A glutamine near the end of a helix, flanked by a lysine and a tyrosine, is the landmark of the site studied here. The target is the sporulation initiation factor Spo0A C-terminal domain-containing protein from Fournierella sp., and the binder is a nanobody (VHH). All structures and outcomes are computed predictions, with no affinity measurement behind them.

Target sequence: MNIEREIFEELNRLGVPANLRGRDYIETAIELLMNVPGMGQQITRKLYPSVAKQYDTTPNRAERAIRHAVEVSWERGDPDTLRAYFGHTVRPTIKPTNSEYLCMVARRLAMRIDEGEG

Starting nanobody: EVQLVESGGGLVQPGGSLRLSCVGSGRTFRLYILGWYRQAPGQEPEFLARINLGGDTKYADSVKGRFTISRDLAKSTVYLQMDYLKPEDTAVYYCNALFVAIDAEAWGQGTQVTVSS

Folding the sequences together gives this model.
Amino acid sequence: MNIEREIFEELNRLGVPANLRGRDYIETAIELLMNVPGMGQQITRKLYPSVAKQYDTTPNRAERAIRHAVEVSWERGDPDTLRAYFGHTVRPTIKPTNSEYLCMVARRLAMRIDEGEG
Amino acid sequence: EVQLVESGGGLVQPGGSLRLSCVGSGRTFRLYILGWYRQAPGQEPEFLARINLGGDTKYADSVKGRFTISRDLAKSTVYLQMDYLKPEDTAVYYCNALFVAIDAEAWGQGTQVTVSS
């Protein structure tokens, strides 16, 4: 199982353009969420600083780039894919926050990997 | 975490070139900031170069323009191309990997580079 490829393909289905600055940041953020226990509880305190350090940028710039990518995804993503991820919330027509978006995608990929690997 | 193995060291004449390789193992290799250091006998370790996840590089002034760090993520390998080598470059060269999110650091065993006529 290649986690990097799975993240790449799922973000394509979600409509995150490969050429956005936030694309790399989202990919890295999702991989960190899948590999570092407790990261989902500390998005502002740990996740953004970790992404920022890995790309020699600031946490605020990483957050803003991810927010833009989430906005593009919400506007351009395949409707069936978006509904599968976010259609079960109380307000399924409202754009998710960065935290909601990242954590849901990471969780779904982690579940897929567990099912596929046995 | 990640295990690192360097290769490519050896004896080279002044002005010559060497390319060091460092092969990593582990599922999260791409999440590491990768770098090279060297240490001559009786000296403190010296930072040489690093490459971050986005591909941006940083070099020590002592090697800027002569050394080039690069990587091949598909092969889990980081490289150090060393050109215009001088006797002062003689040292044991180490690759380094840092996973910032958990402050985990890995070092290779080192490869000897000797620049002598």
């Amino acid at each position: 199982m290649n986690i990097e490829r799975e993240i790449f393909e799922e973000l394509n289905r979600l409509g995150v353009p490969a050429n956005l600055r936030g694309r790399d940041y989202i990919e890295t953020a999702i991989e960190l969420l899948m590999n570092v226990p407790g990261m989902g509880q500390q998005i502002t305190r740990k996740l953004y600083p970790s992404v920022a350090k890995q790309y020699d940028t600031t946490p605020n710039r990483a957050e803003r780039a991810i927010r833009h990518a989430v906005e593009v995804s919400w506007e351009r993503g395949d409707p069936d894919t978006l509904r599968a991820y976010f259609g079960h919330t109380v307000r399924p027509t409202i754009k998710p926050t960065n935290s909601e978006y990242l954590c849901m995608v990471a969780r779904r990929l982690a579940m897929r990997i567990d099912e596929g690997e046995g | 975490e990640v295990q690192l193995v360097e290769s490519g060291g050896g004896l080279v004449q002044p002005g010559g070139s060497l390319r060091l390789s460092c092969v990593g193992s582990g599922r999260t290799f791409r999440l590491y900031i990768l770098g090279w250091y060297r240490q001559a006998p009786g000296q403190e370790p010296e930072f040489l170069a690093r490459i971050n996840l986005g591909g941006d590089t940083k070099y020590a002034d002592s090697v800027k323009g002569r050394f080039t760090i690069s990587r091949d993520l598909a092969k889990s390998t980081v490289y150090l191309q060393m050109d215009y080598l001088k006797p002062e470059d003689t040292a044991v060269y180490y690759c380094n990997a840092l996973f910032v999110a958990i402050d985990a650091e890995a070092w290779g065993q080192g490869t000897q580079v000797t620049v002598s006529s």

Residues are numbered sequentially along each chain, without an antibody numbering scheme. Each variant makes one replacement in the template, the best design so far, and is compared with it.

## Arg30 to Lys

Changing the binder's Arg30 to Lys, in the CDR1 loop, gives a variant that scores below the starting design. Neither can be placed reliably on the target, so contacts cannot explain the result. Lysine keeps the positive charge but lacks arginine's broad, hydrogen-bonding guanidinium group.

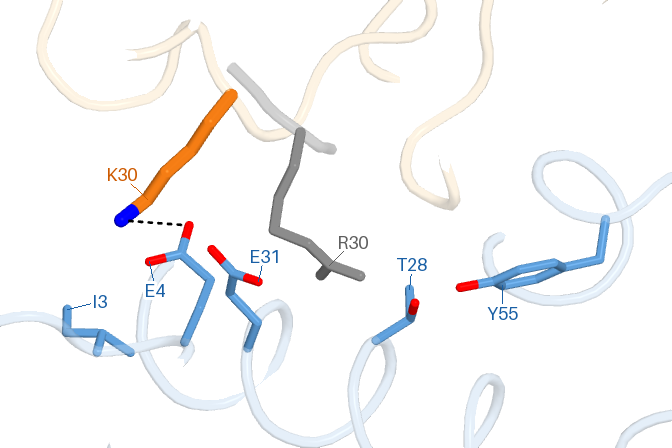
Binder Arg30 (gray) to Lys (orange), with target residues in blue, including Glu4, Glu31 and Tyr55. These views use one predicted model apiece and draw its polar contacts as dashes; only those that persist from model to model count as bonds in the text.

## Leu31 to Val

The replacement of Leu31 to Val, next along CDR1, underperforms in silico. Valine is still hydrophobic, but shorter and branched nearer the backbone. The binding geometry is uncertain before and after, leaving no particular contact to blame.

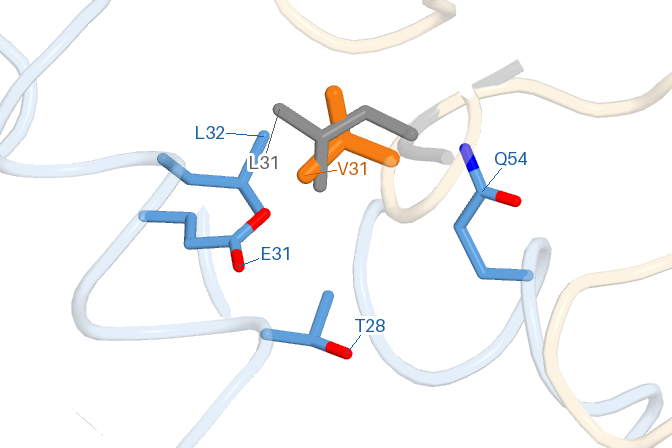
Leu31 to Val, shown with target Thr28, Glu31, Leu32 and Gln54.

## Ile102 to Tyr

In CDR3, Ile102 to Tyr makes the nanobody less likely to bind, by the model. An aliphatic side chain gives way to a larger aromatic one with a hydroxyl. Without a dependable pose for either design, the cause remains open.

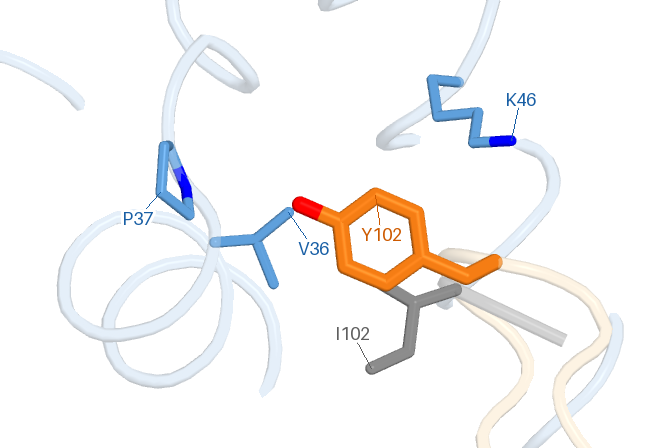
Ile102 to Tyr, with target Val36, Pro37 and Lys46.

## Leu31 to Tyr

Back in CDR1, the Leu31 to Tyr variant scores below the template, which is still the starting design. Again no trustworthy complex emerges. A smaller and a larger residue have both lost ground here, suggesting that leucine's size or shape suits the position.

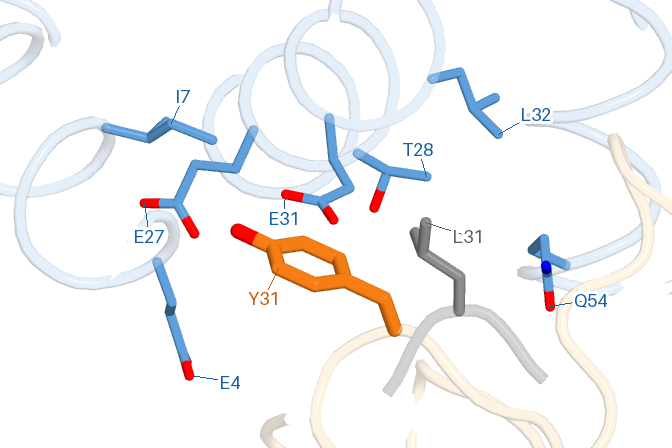
Leu31 to Tyr, among target residues including Thr28, Glu31, Leu32 and Gln54.

## Glu105 to Gln

With Glu105 to Gln in CDR3, the nanobody is far more likely to bind, by the model. This variant becomes the template. A credible pose now appears, yet binder Gln105 makes no consistent contact with the target, so direct contacts do not explain the gain.

The replacement removes a negative charge while nearly preserving shape. It may ease long-range repulsion from the site's acidic residues, or change how CDR3 is held.

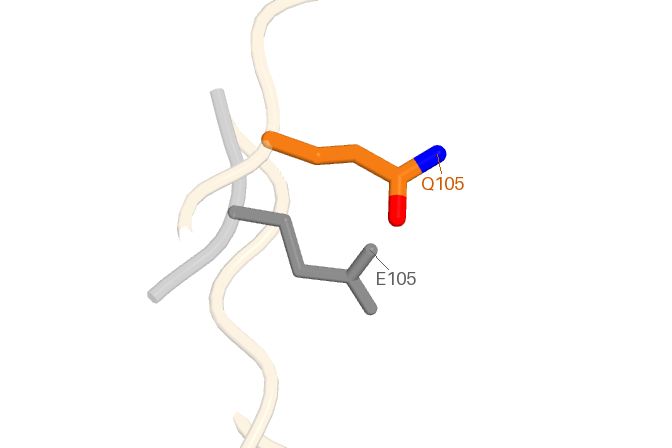
Glu105 to Gln, with no target residue near enough to be drawn.

## Asp56 to Ser

Changing the binder's Asp56 to Ser, in CDR2, leaves the modelled interface about as good as before, and the template is retained. The binder's aspartate lies against a target aspartate, coincidentally also Asp56, bringing like charges together. Serine forms a hydrogen bond to that target residue, and binder Arg50 gains a salt bridge to it. The chemistry looks favorable, but relieving this repulsion is apparently not sufficient.

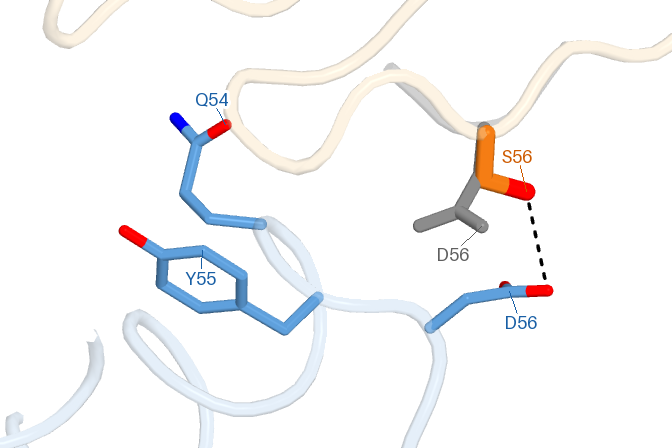
Binder Asp56 to Ser, with target Gln54, Tyr55 and Asp56.

## Thr28 to Lys

The CDR1 replacement Thr28 to Lys underperforms heavily in silico. In the template, binder Thr28 rests against target Asn35, whereas the variant has no well-defined placement at all. A long, charged side chain may fit poorly where a compact one sits, although there is no reliable structure against which to check this.

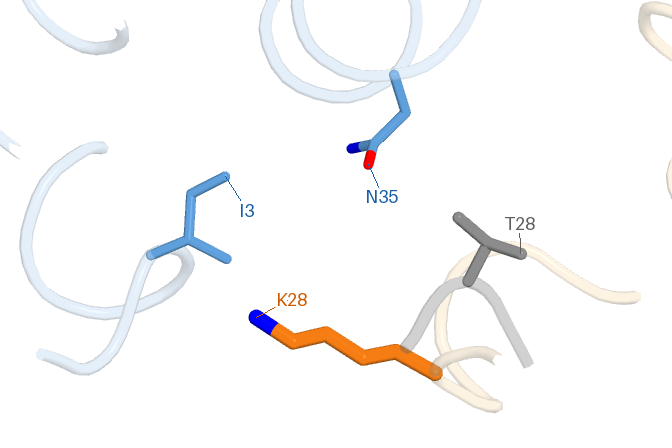
Binder Thr28 to Lys, with target Ile3 and Asn35.

## Asp56 to Asn

On changing the binder's Asp56 to Asn, the modelled interface improves, and Asn56 joins Gln105 in the template. Asparagine still lies against target Asp56, now without the repulsion. That target carboxylate also gains a salt bridge from binder Arg50 and a hydrogen bond from binder Asn52.

Serine likewise removes the charge and brings in Arg50, with no net benefit. The difference may be that asparagine preserves aspartate's shape and packing while allowing the Asn52 bond.

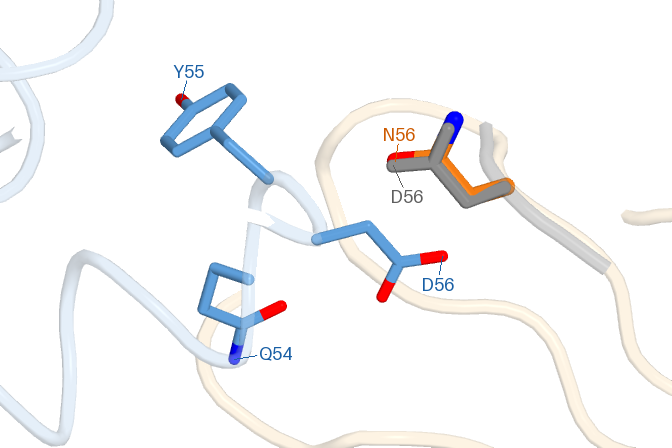
Binder Asp56 to Asn, beside target Gln54, Tyr55 and Asp56.

## Asn52 to Tyr

Also in CDR2, Asn52 to Tyr scores far below the template. Binder Asn52 forms hydrogen bonds to the backbone of target Lys53 and Gln54, and to target Asp56. Tyrosine touches target Gln54 and Asp56 but makes none of those bonds.

Its neighbors change too. Binder Gly54 loses its backbone bond to target Gln54, while binder Arg50 and Asn56 release target Asp56. New contacts from binder Ile33 and Leu53 to target Gln54 do not compensate. The small amide probably organizes a network that a bulky ring disrupts.

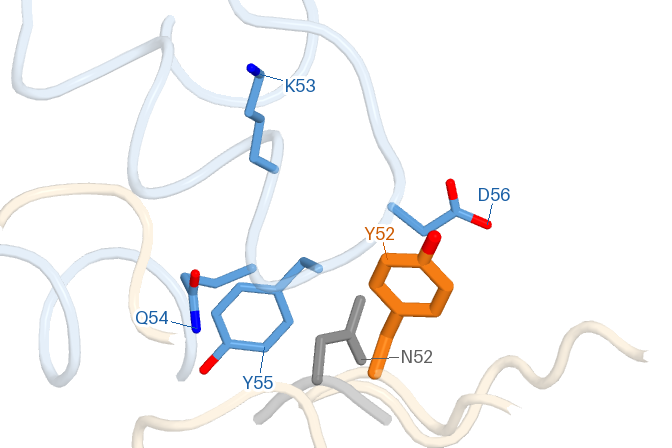
Asn52 to Tyr, with target Lys53, Gln54, Tyr55 and Asp56.

## Ile102 to Thr

The CDR3 variant Ile102 to Thr outperforms the template in silico and is carried forward. Isoleucine only grazes target Val36, and threonine has no persistent partner.

The gains lie elsewhere. Binder Val100 adds packing and a backbone hydrogen bond with target Ser50, and binder Arg30 takes over from Leu31 in making a backbone bond to target Gln54. Meanwhile, binder Arg50 loses its salt bridge, and binder Phe99 leaves target Leu32. Since tyrosine fared worse here, a small polar residue may let the loop settle better.

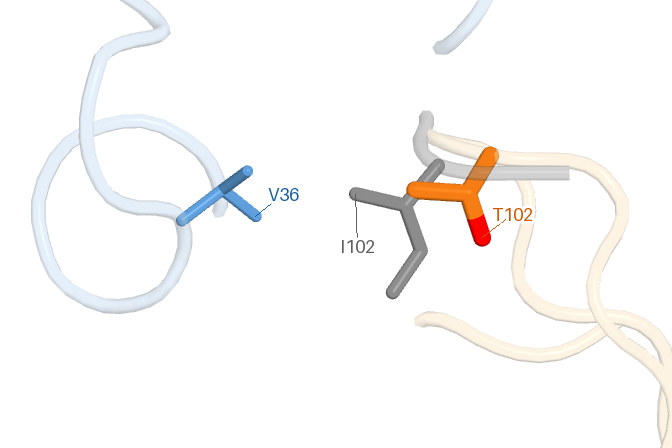
Ile102 to Thr, shown with target Val36.

## Gly54 to Thr

With the binder's Gly54 to Thr replacement in CDR2, the modelled interface deteriorates sharply. Glycine bonds backbone to backbone with target Gln54. Threonine instead touches target Tyr55 and hydrogen-bonds to target Asp56. Binder Asn52 also loses its bond to the backbone of target Lys53, and binder Arg30 its packing against target Glu31. Glycine's lack of a side chain probably permits a close approach that threonine obstructs.

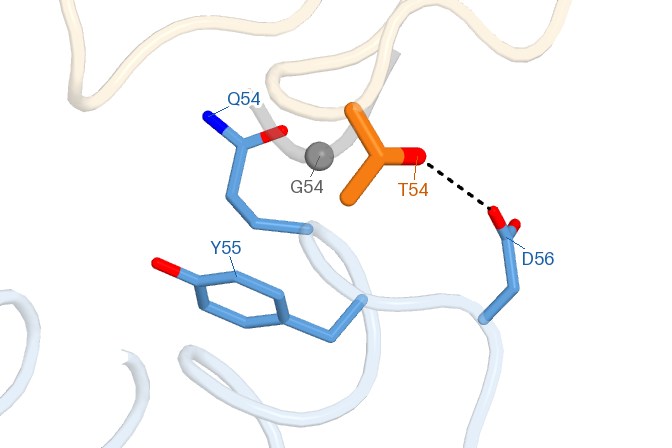
Binder Gly54 to Thr, with target Gln54, Tyr55 and Asp56.

## Val100 to Asp

In CDR3, Val100 to Asp leaves the nanobody less likely to bind, by the model. Valine nestles against target Ser50, Lys53 and Gln54. Aspartate forms a salt bridge with Lys53 and hydrogen bonds with Ser50 and Lys46 of the target, but gives up the Gln54 packing.

Binder Leu31, Arg50 and Phe99 recover earlier contacts, while Arg30 and Ile33 lose some of theirs. Valine's nonpolar fit seems worth more than a new charge pair, perhaps because charged groups must shed water to meet.

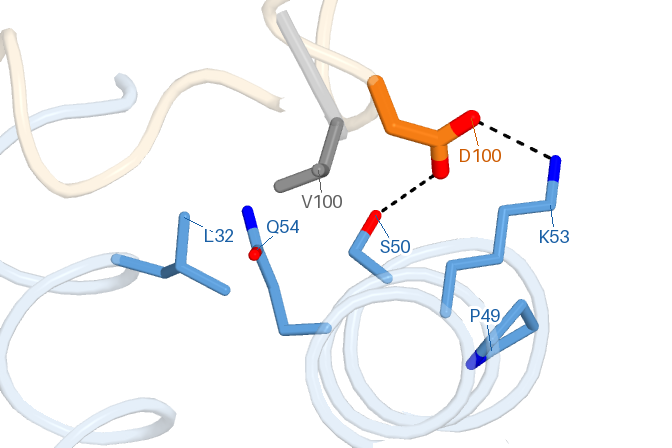
Val100 to Asp, with target residues including Ser50, Lys53 and Gln54.

## Arg27 to Asp

The CDR1 variant Arg27 to Asp scores about level with the template and is not kept. The arginine only brushes target Asn35, and aspartate finds no lasting contact. Tolerance of a full charge reversal suggests a position at the rim of the interface.

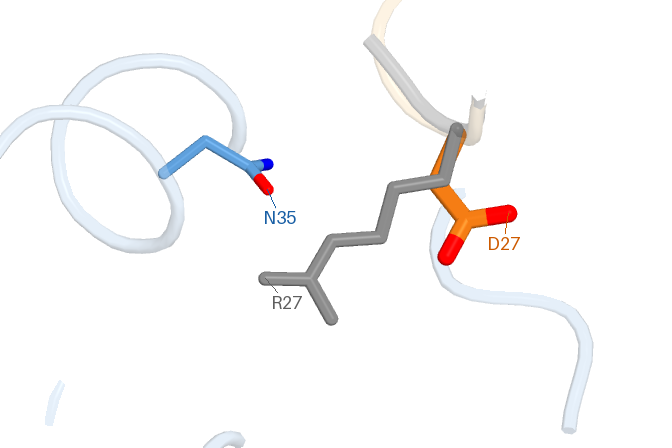
Arg27 to Asp, with target Asn35.

## Val100 to Lys

Changing the binder's Val100 to Lys makes it far less likely to bind, by the model. Valine's packing and its backbone bonds to target Ser50 and Lys53 give way to an uncertain pose. A long, positive side chain could crowd this spot and repel target Lys53, though the variant offers no reliable contacts to confirm it.

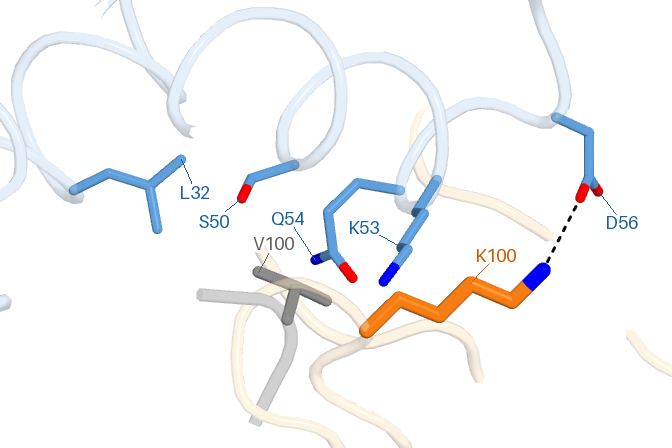
Val100 to Lys, among target Leu32, Ser50, Lys53, Gln54 and Asp56.

## Leu34 to Met

In CDR1, Leu34 to Met performs much like the template in silico, so leucine stays. Neither hydrophobic side chain consistently reaches the target. The salt bridge between binder Arg50 and target Asp56 returns without any clear benefit.

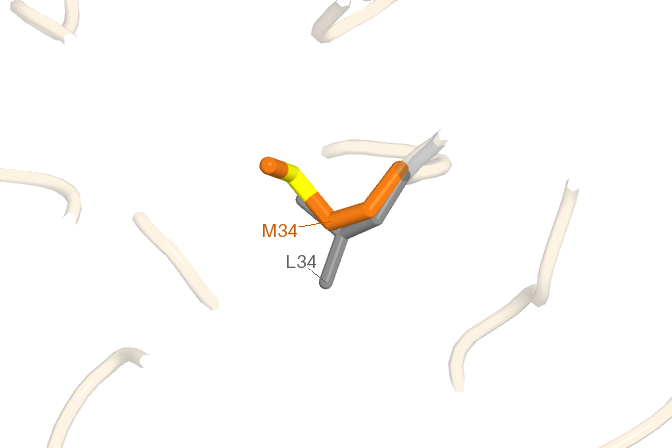
Leu34 to Met, with no target residue within drawing range.

## Val100 to Thr

The modelled interface deteriorates with Val100 to Thr in CDR3. Threonine keeps the packing against target Ser50 and Lys53, but loses that against Gln54, along with the backbone bond to Lys53. Binder Asp103 also loses its salt bridge to target Lys53, and binder Ala101 leaves target Val36. Gains elsewhere, including binder Leu53 meeting target Thr28, do not offset this.

Threonine is nearly valine's shape, with a hydroxyl in place of a methyl. Together with the aspartate and lysine results, this suggests that the position favors nonpolar character.

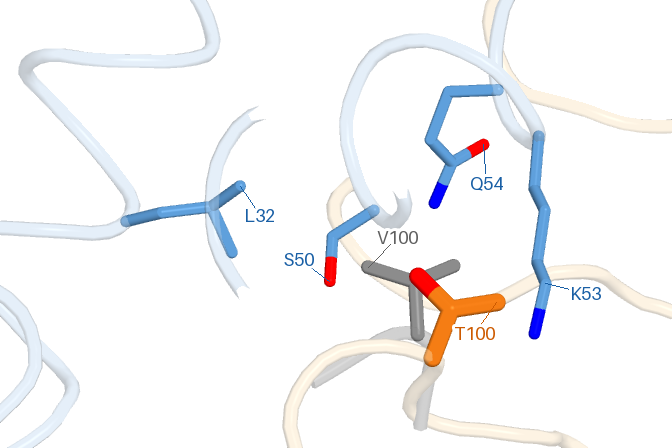
Val100 to Thr, with target Leu32, Ser50, Lys53 and Gln54.

## Arg27 to Glu

With Arg27 to Glu, the nanobody is about as likely to bind as before, by the model, and the template stands. The glancing contact with target Asn35 disappears, as it does with aspartate. Neither charge nor length appears to matter much at this CDR1 position.

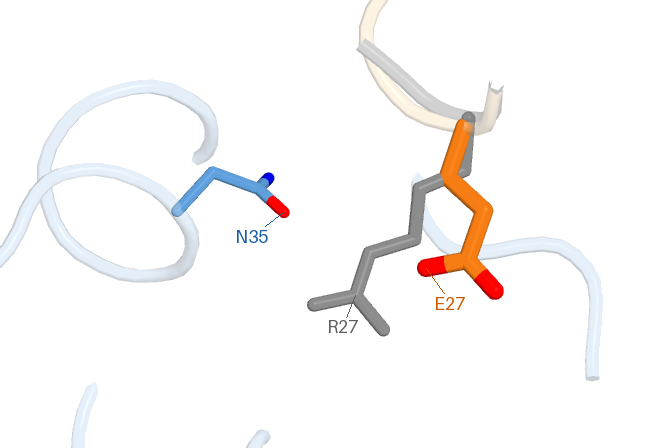
Arg27 to Glu, shown with target Asn35.

## Gly54 to Lys

The CDR2 variant Gly54 to Lys scores far below the template. Lysine reaches target Asp24, Glu27 and Tyr55, forming a salt bridge with Glu27, but the backbone pairing with target Gln54 is lost. Contacts from binder Arg30, Leu31 and Ile33 are reshuffled too. Threonine and lysine both trade that pairing for new contacts and both fare badly, which suggests that the backbone geometry matters more.

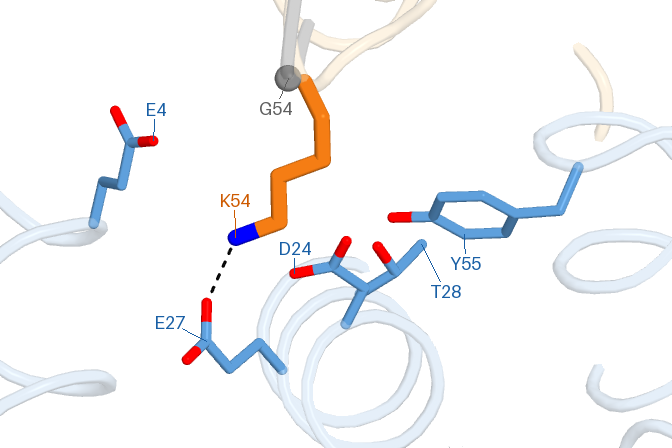
Gly54 to Lys, with the old binder overlaid on the new pose and target residues including Asp24, Glu27 and Tyr55.

## What this target wants

The best design combines Glu105 to Gln, Asp56 to Asn and Ile102 to Thr. It scores far above the start and has a confidently predicted interface.

Final nanobody: EVQLVESGGGLVQPGGSLRLSCVGSGRTFRLYILGWYRQAPGQEPEFLARINLGGNTKYADSVKGRFTISRDLAKSTVYLQMDYLKPEDTAVYYCNALFVATDAQAWGQGTQVTVSS

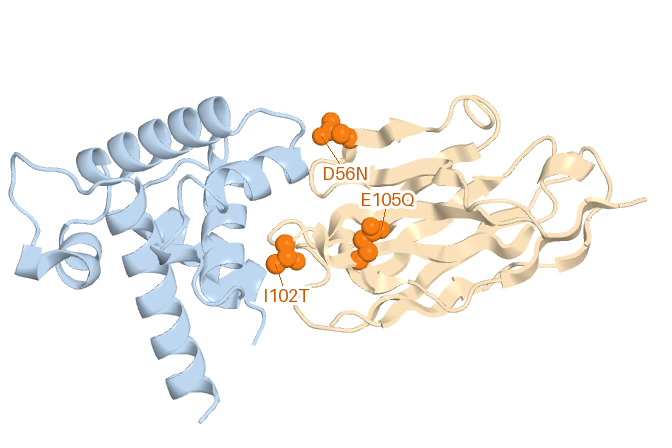
The whole final complex, with the target pale blue, the binder pale orange and side chains that differ from the start as orange spheres.

The predictions favor a close fit around target Gln54. In the binder's CDR2, this calls for a small amide at Asn52 to bond with the target backbone, Leu53 against target Gln54 and Tyr55, and glycine at position 54. Added bulk at 52 or 54 is strongly disfavored. Facing target Asp56, neutral asparagine does better than aspartate or serine.

In CDR3, the model prefers compact, nonpolar Val100 against target Ser50, Lys53 and Gln54 over every polar or charged alternative tried. Binder Phe99 and Ala101 cover target Val36, while binder Asp103 pairs with target Lys53. Away from direct contact, threonine is favored at 102 and uncharged glutamine at 105.

In CDR1, binder Arg30 forms salt bridges with target Glu4 and Glu31, binder Leu31 lies against target Glu31, Leu32 and Asn35, and binder Thr28 also meets Asn35. The predictions favor keeping these, avoiding lysine at 28 or 30 and valine or tyrosine at 31. Binder positions 27 and 34 tolerate the replacements tried.

Across this site, an extra salt bridge is a poor guide to the outcome. The predictions favor preserving backbone hydrogen bonds and snug packing, and removing unhelpful negative charge with little change in shape.